# A helical minibinder for a DUF982 domain-containing protein

## The starting design and its site

The starting design is a 90-residue minibinder that rests its first two helices against a largely helical surface of the target, a DUF982 domain-containing protein from Phyllobacteriaceae. All structures and binding effects here come from computation, not experiment.

Target sequence: MNRLQFVVPVRLSHGPGHPMKEIDSVEEATAFLRAWPAGRRGPVYNCALNCCLAAEAGQLSADDARRSFAGFIRISGMVVDDRMGPYAVDHSHERPMRRSA

Starting binder: SEEKRRKLEIIDLLAFLFKMALLSYGEESLINKVKAVAIGSLSILYKAGIIDEETKKKYKELVKKAKNIEEVKKIMNELFEKSKKLVEAQ

The two are predicted to dock like this:
């Protein structure tokens, strides 16, 4: 088994009418986070990214990284059913930890 | 109710994310990163209607004044327990 593969995938959707995506590994979660809009990168985003990076470095398990990423998805309103709307509110003034093109 | 369940789920997710921050940022030199996660959790609890602005301000100041990671942990565990009680009473 790949050390960074998730036993249970994280499922997410951008809302009704958008296709469901599955994230199957720490590397896929990291890629998703790096594509996340810079103005919406708050402390929960940074915690999830750091957990994924720590898992890549062997400092956390893939399962702990998966749970932190799934928590970020839930709080960000990316769940299949967004009944509360996006409560990760956010502000363009959050300072990004990292910028990728 | 469904709204109550969603609020309790938010609290549990934030408590888990804080636990992960403690594991990732376990050295005292990283206390400011632990504090940032804690303060972000306060903002989320407030925006979700779980705590009011007075509680958010109180706990933000407590976190800012904490001298070590163990103090931040105690403050946030107290907040998560208070938050659960507030939601259960709704």
């Amino acid at each position: 088994m790949n050390r960074l593969q998730f036993v249970v995938p994280v499922r997410l959707s951008h809302g009704p009418g958008h296709p469901m995506k599955e994230i199957d590994s720490v590397e896929e979660a990291t890629a998703f986070l790096r594509a996340w809009p810079a103005g919406r990168r708050g402390p929960v985003y940074n915690c999830a990214l750091n957990c994924c990076l720590a898992a890549e470095a062997g400092q956390l398990s893939a399962d702990d990284a998966r749970r932190s990423f799934a928590g970020f998805i839930r709080i960000s309103g990316m769940v299949v059913d967004d009944r509360m709307g996006p409560y990760a509110v956010d502000h363009s003034h959050e300072r990004p930890m990292r910028r990728s093109a | 109710s469904e709204e109550k369940r969603r609020k309790l789920e938010i609290i549990d997710l934030l408590a888990f994310l804080f636990k992960m921050a403690l594991l990732s940022y376990g050295e005292e030199s990283l206390i400011n990163k632990v504090k940032a996660v804690a303060i972000g959790s306060l903002s989320i609890l407030y925006k979700a209607g779980i705590i009011d602005e007075e509680t958010k301000k109180k706990y933000k100041e407590l976190v800012k004044k904490a001298k070590n990671i163990e103090e931040v942990k105690k403050i946030m565990n107290e907040l998560f327990e208070k938050s659960k009680k507030l939601v259960e009473a709704q």

Along binder helix 1, Leu13, Phe16, Leu17 and Met20 cover the target stretch from Asp64 to Ile75. Glu9 forms a salt bridge with target Arg74, and Glu2 forms another with target Arg83. Tyr25, in a loop, meets target Asn50, and Ile44 on helix 2 lies against target Val44 and Ile75.

Each round mutates the parent, meaning the best design so far, and is compared with it. Residues belong to the binder unless marked as the target's.

## Helix 4 and the face of helix 1

Round 1 changes Glu81 to Ala, which is predicted to be neutral. Neither side chain at this helix 4 position keeps any contact with the target, and the parent is retained.

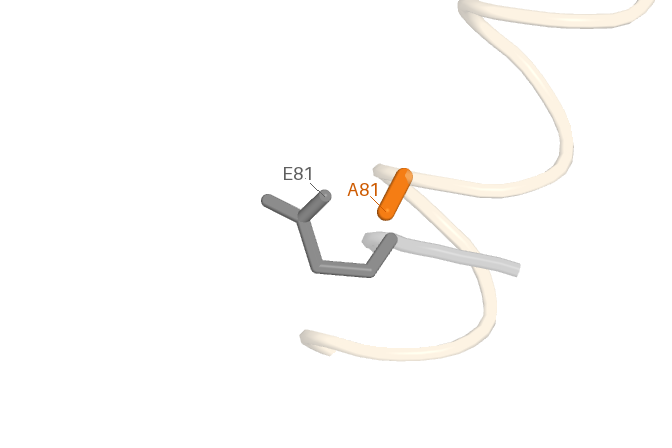
Glu81 to Ala, old side chain in gray and new in orange, with no target residue (blue in close-ups) near enough to draw. Here and below, any dashes link polar atoms that lie close in one sampled model; a bond that most other predictions lack is treated as absent in the text.

In round 2, Arg6 to Ala and Phe16 to Gln together give a predicted loss and are dropped. In the parent, Arg6 sits near the like charge of target Arg83, and Phe16 covers target Arg67 and Ser68. Losing the ring may outweigh any relief of repulsion, but the variant cannot be placed reliably, so its contacts are unknown.

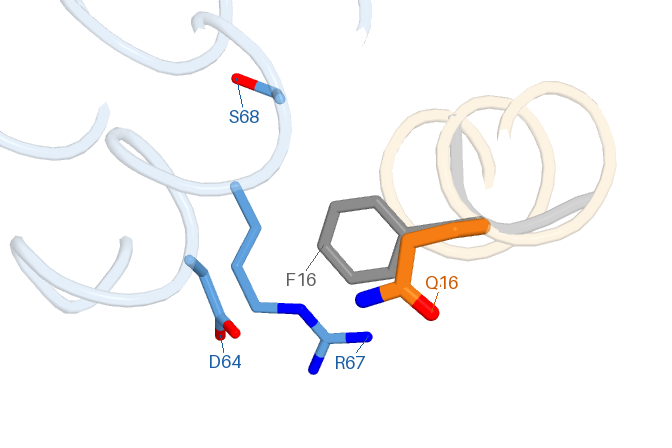
Phe16 to Gln, with the variant overlaid on the parent's pose beside target Asp64, Arg67 and Ser68.

## The target surface from Pro43 to Cys51

Round 3 combines Val37 to Ile with Gly40 to Asp, and predicted affinity rises. Both helix 2 positions go from grazing target Pro43 to resting on it, while Lys47 and Ala48 pick up target Tyr87. The larger side chains plausibly close a gap around the proline, though this round cannot separate their effects. Both are carried forward.

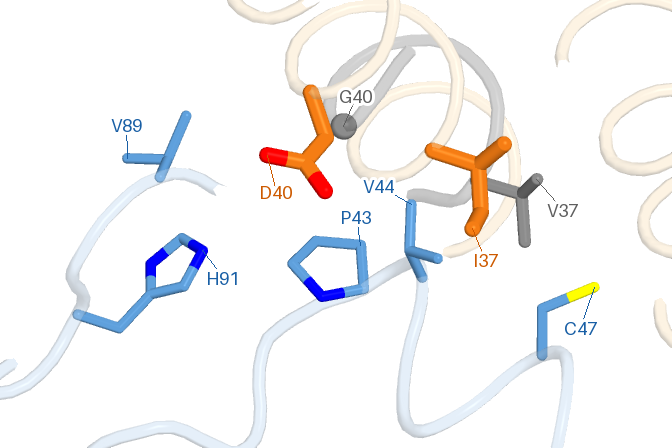
Gly40 to Asp and Val37 to Ile, with target Pro43, Val44, Cys47, Val89 and His91.

Round 4, Ser24 to Leu, brings a large predicted gain. At the end of helix 1, serine hardly reaches target Asn50 and Cys51, whereas leucine settles against both, probably burying surface that the small polar residue leaves open. Elsewhere, Met20 meets target Asp64, Ile37 reaches target Cys47 and Asp40 hydrogen-bonds to the backbone of target Val44, while Lys47 leaves target Tyr87. This variant becomes the parent.

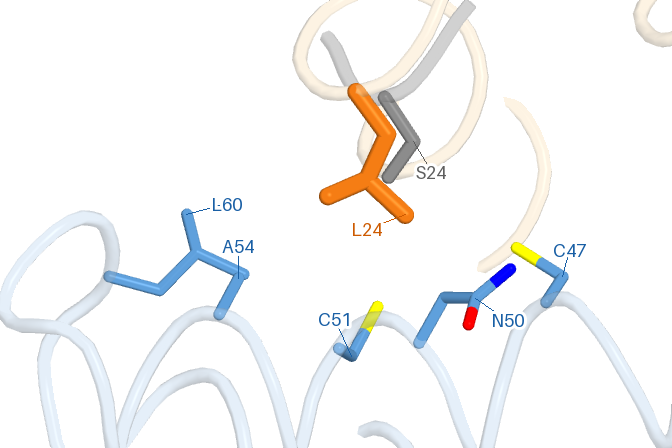
Ser24 to Leu, with target Cys47, Asn50, Cys51, Ala54 and Leu60.

## Around target Arg74

Glu9 to Tyr, in round 5, is predicted to be severely damaging and is not kept. Tyrosine still lies against target Arg74 but cannot reproduce glutamate's salt bridge, and Ile44 loses target Val44. The missing charge, the bulk of the ring or both could be responsible.

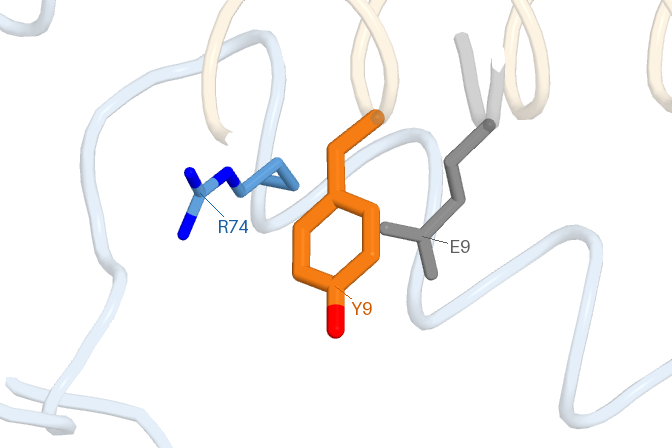
Glu9 to Tyr beside target Arg74.

Round 6 takes Leu13 to Asp, which is predicted to be advantageous. Aspartate keeps leucine's contacts with target Gly71 and Ile75 and forms a salt bridge with target Arg74, while Glu9 loses its own. Leu14 also gains target Val44, and Leu17 gains target Phe72. The benefit may come from the new charge pair, or from a smaller side chain letting helix 1 seat more closely. Asp13 joins the parent.

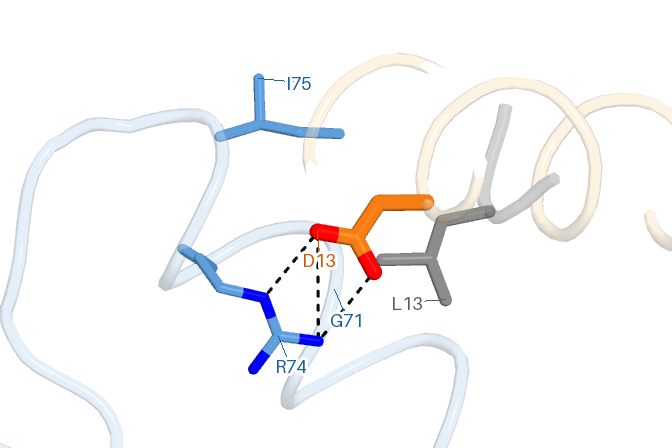
Leu13 to Asp, with target Gly71, Arg74 and Ile75.

## The center of the site and its flanks

Predicted affinity holds steady with Ala36 to Ser in round 7. Either small residue on helix 2 rests against target Pro43, so the hydroxyl appears to add little. Ala36 stays.

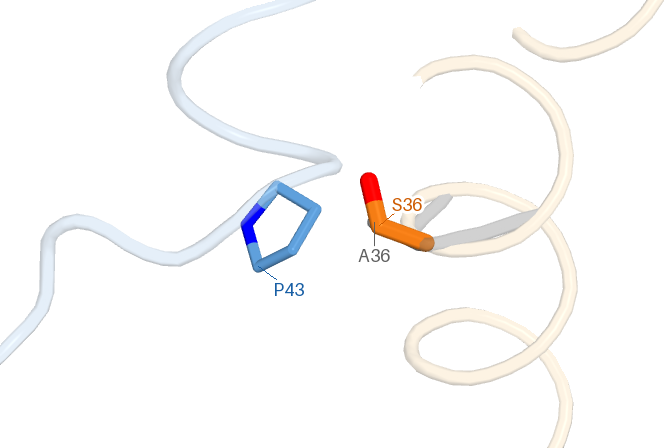
Ala36 to Ser beside target Pro43.

Round 8 pairs Leu17 to Phe with Ile44 to Met, and predicted affinity falls steeply. Leucine sits among target Ala48, Ser68 and Phe72, and the ring additionally meets target Val44, Cys47, Gly71 and Ile75. Met44 keeps target Val44 and adds target Ile75, while Leu14 loses target Val44. The extra contacts may reflect crowding in a space that leucine already fills, although neither mutation is tested alone. Both are discarded.

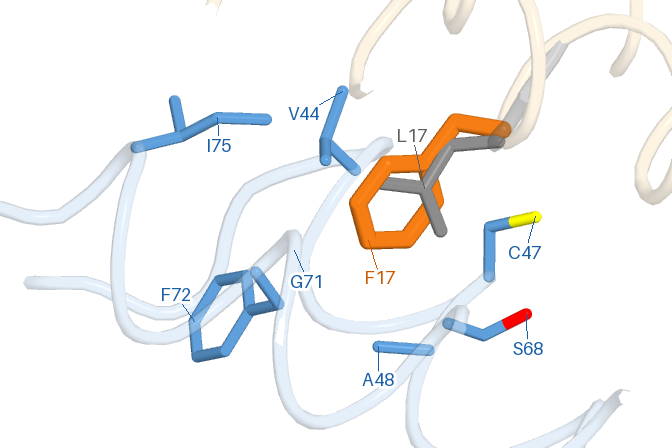
Leu17 to Phe among target Val44, Cys47, Ala48, Ser68, Gly71, Phe72 and Ile75.

In round 9, Asp13 to Ser is predicted to be tolerated, with no clear change. Serine keeps target Gly71 but gives up target Ile75 and the salt bridge to target Arg74. This suggests that round 6 owes more to replacing leucine with a smaller, polar residue than to the charge. The parent retains Asp13.

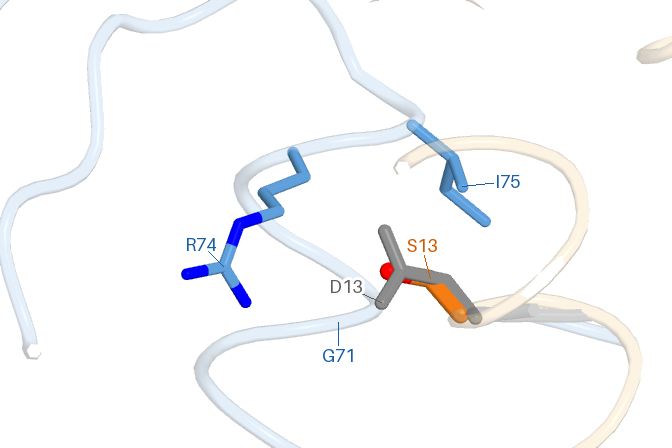
Asp13 to Ser, with target Gly71, Arg74 and Ile75.

Phe16 to Glu and Leu17 to Phe produce a large predicted loss in round 10. Phe16 spans target Asp64, Arg67 and Ser68, whereas glutamate only brushes the arginine. Phe17 again meets a wider set of target residues, and the binder shifts. Glu9 leaves target Arg74, Asp13 moves off target Gly71 and Ile75 to lie against that arginine, Met20 gains target Ser68 and Tyr25 gains target Cys47. Crowding at position 17 and lost coverage at 16 may both contribute, and neither mutation is kept.

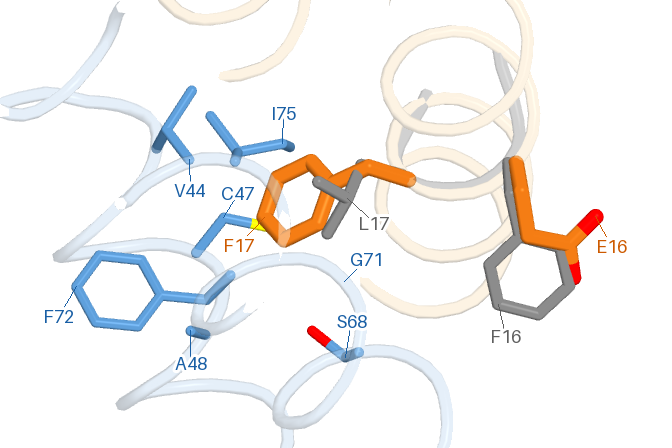
Leu17 to Phe and Phe16 to Glu, with the parent overlaid on the new pose and target Val44, Cys47, Ala48, Ser68, Gly71, Phe72 and Ile75 drawn.

Round 11 makes Phe16 to Asn and Leu24 to Ser, a pair predicted to be deleterious. Asparagine keeps target Arg67 and hydrogen-bonds to target Ser68 but loses target Asp64, and serine lets go of target Asn50 and Cys51. Leu17 trades target Phe72 for target Cys47, and Met20 loses target Asp64. Given round 4, removing Leu24 could explain the loss by itself, so the effect of Asn16 is uncertain. The parent stands.

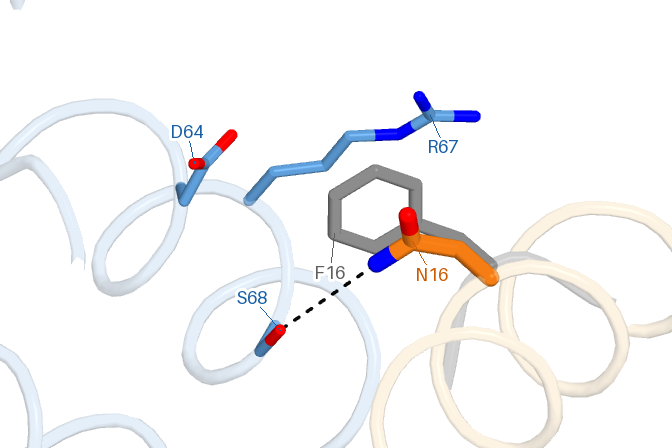
Phe16 to Asn, with target Asp64, Arg67 and Ser68.

## The binder's outer surface and the rim of the site

Round 12, Ala89 to Gly, leaves predicted affinity about the same. This position at the end of helix 4 has no lasting target contact in either form, and alanine stays.

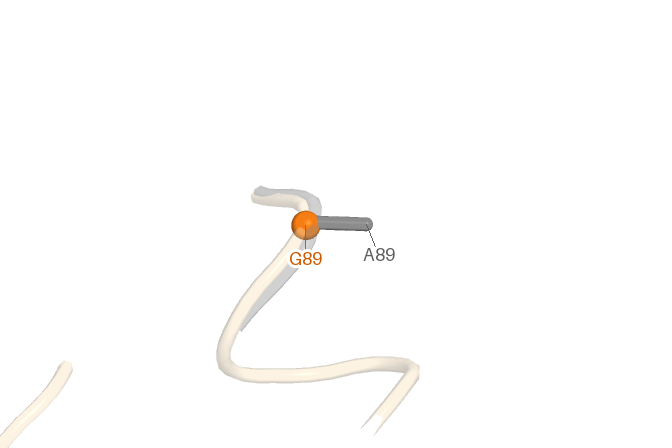
Ala89 to Gly, with no target residue close enough to show.

Leu23 to Lys with Ile37 to Val is predicted to be neutral in round 13. Late in helix 1, Leu23 only skims target Leu60, whereas lysine forms a salt bridge with target Asp64. Valine keeps target Pro43 but not target Cys47, and Leu14 loses target Val44. The effects could be small or could cancel, and the parent is unchanged.

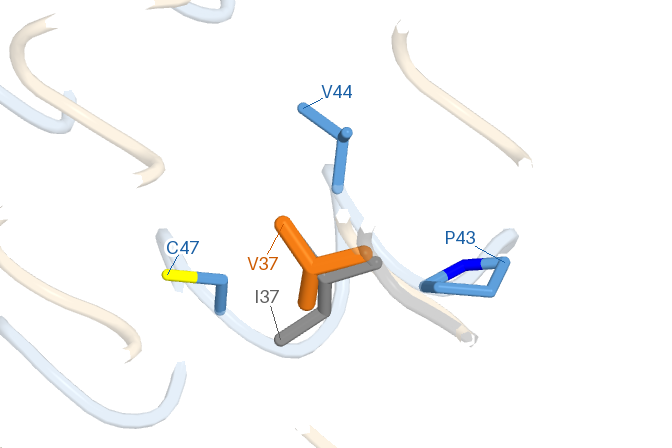
Ile37 to Val, with target Pro43, Val44 and Cys47.

Round 14 couples Leu23 to Lys with Glu61 to Asn, for neither a predicted gain nor a loss. The salt bridge to target Asp64 forms again, while position 61 on helix 3 stays out of the interface. The bridge therefore seems worth little, perhaps because water competes for both charges, which also implies that Val37 costs little in round 13. Neither mutation is adopted.

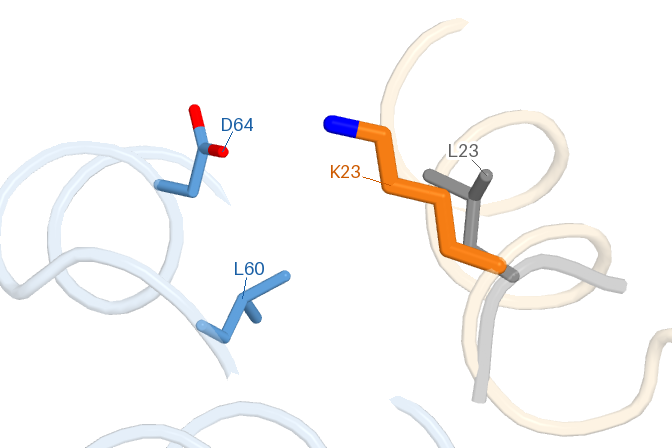
Leu23 to Lys, with target Leu60 and Asp64.

## Early helix 1 and the surroundings of target Val44

Arg5 to Trp, in round 15, is predicted to be tolerated without benefit. Arginine has no stable partner on the target, and tryptophan only grazes target Arg95. Leu14 loses target Val44 at no evident cost, and Arg5 is retained.

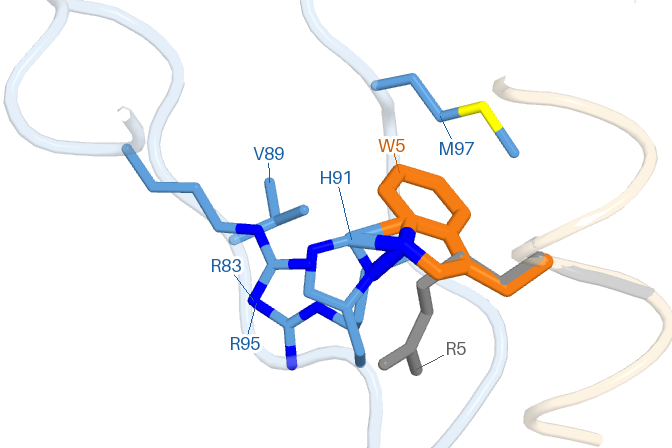
Arg5 to Trp, with the parent overlaid on the new pose near target Arg83, Val89, His91, Arg95 and Met97.

Round 16 lengthens Asp40 to Glu, and predicted affinity is essentially unchanged. Glutamate loses target Pro43 but preserves both the contact with target Val44 and the hydrogen bond to its backbone, while Leu14 and Ile44 slip off that valine. Either carboxylate can accept the bond, which may be why the two are interchangeable. Asp40 stays.

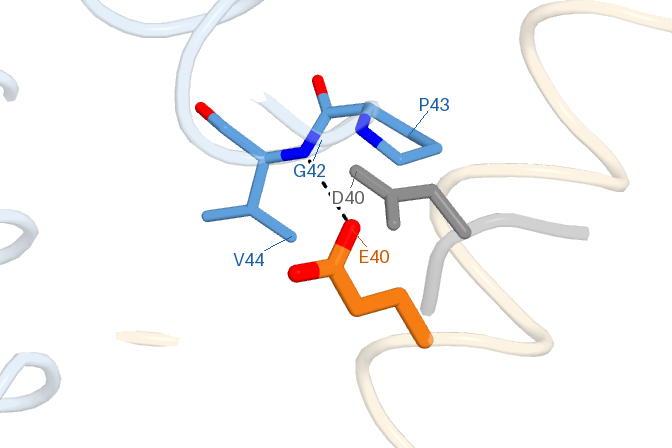
Asp40 to Glu, with target Gly42, Pro43 and Val44.

In round 17, Arg5 to Met is predicted to be neutral and is not carried forward. Neither residue engages the target consistently, in keeping with a peripheral position.

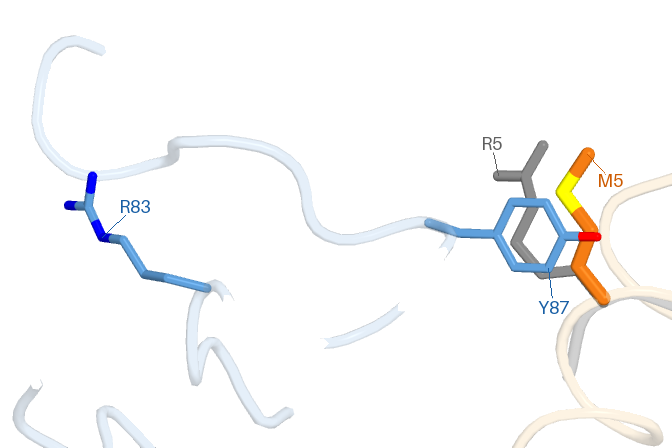
Arg5 to Met, with target Arg83 and Tyr87.

With Leu14 to Asp in round 18, predicted affinity falls sharply. Leucine lies against target Val44 and Ile75, and aspartate holds neither. Leu17 also loses target Phe72, Met20 loses target Asp64 and Ile37 loses target Cys47. A short, charged side chain probably suits this nonpolar patch poorly and loosens the surrounding interface, even though the same substitution is favored next door at position 13. Leu14 remains.

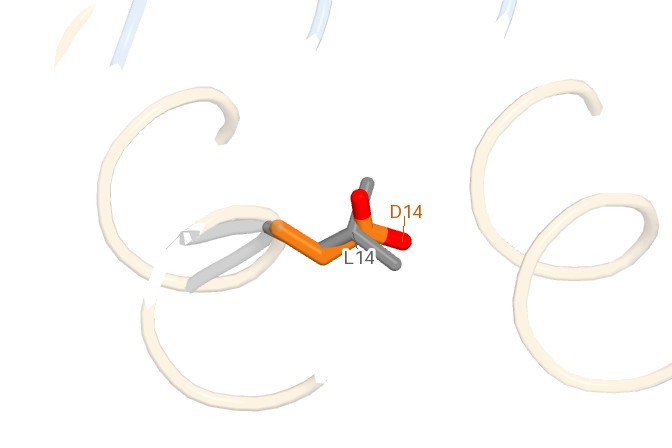
Leu14 to Asp, with the parent overlaid on the new pose and no target residue near enough to draw.

## The whole interface

The best design is the round 6 variant, which carries Leu13 to Asp, Ser24 to Leu, Val37 to Ile and Gly40 to Asp. It shows a large predicted gain over the start, and its interface is modelled with confidence.

Final binder: SEEKRRKLEIIDDLAFLFKMALLLYGEESLINKVKAIAIDSLSILYKAGIIDEETKKKYKELVKKAKNIEEVKKIMNELFEKSKKLVEAQ

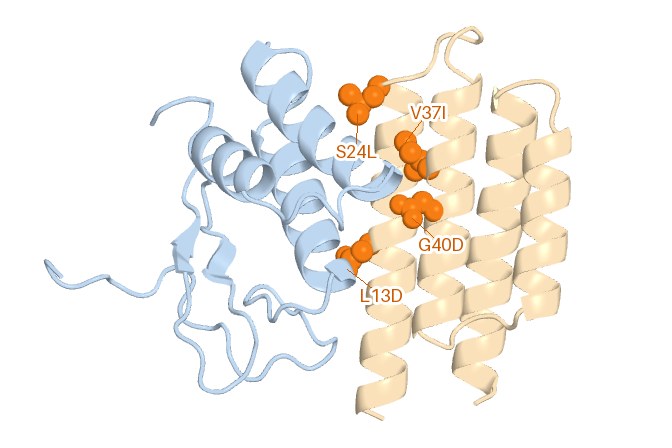
The final complex, with the target in pale blue, the binder in pale orange and side chains that differ from the start as orange spheres.

The predictions favor a nonpolar face on helix 1. The clearest cases are Leu14 against target Val44 and Ile75, and Leu24 against target Asn50 and Cys51. Between them lie Phe16, Leu17 and Met20. The preference for a ring at 16 and leucine at 17 rests on paired mutations, and Met20 is supported by its contacts alone.

Near target Arg74, the predictions favor glutamate over tyrosine at position 9 and a small polar residue, aspartate or serine, at 13. On helix 2, they are consistent with a small residue at 36 and isoleucine or valine at 37 against target Pro43, plus an acidic residue at 40 to bond with the backbone of target Val44.

The changes to avoid, as modelled, are aspartate at 14, serine at 24, tyrosine at 9 and probably phenylalanine at 17. Little is expected from adding a salt bridge at 23 or from altering the peripheral positions 5, 61, 81 and 89.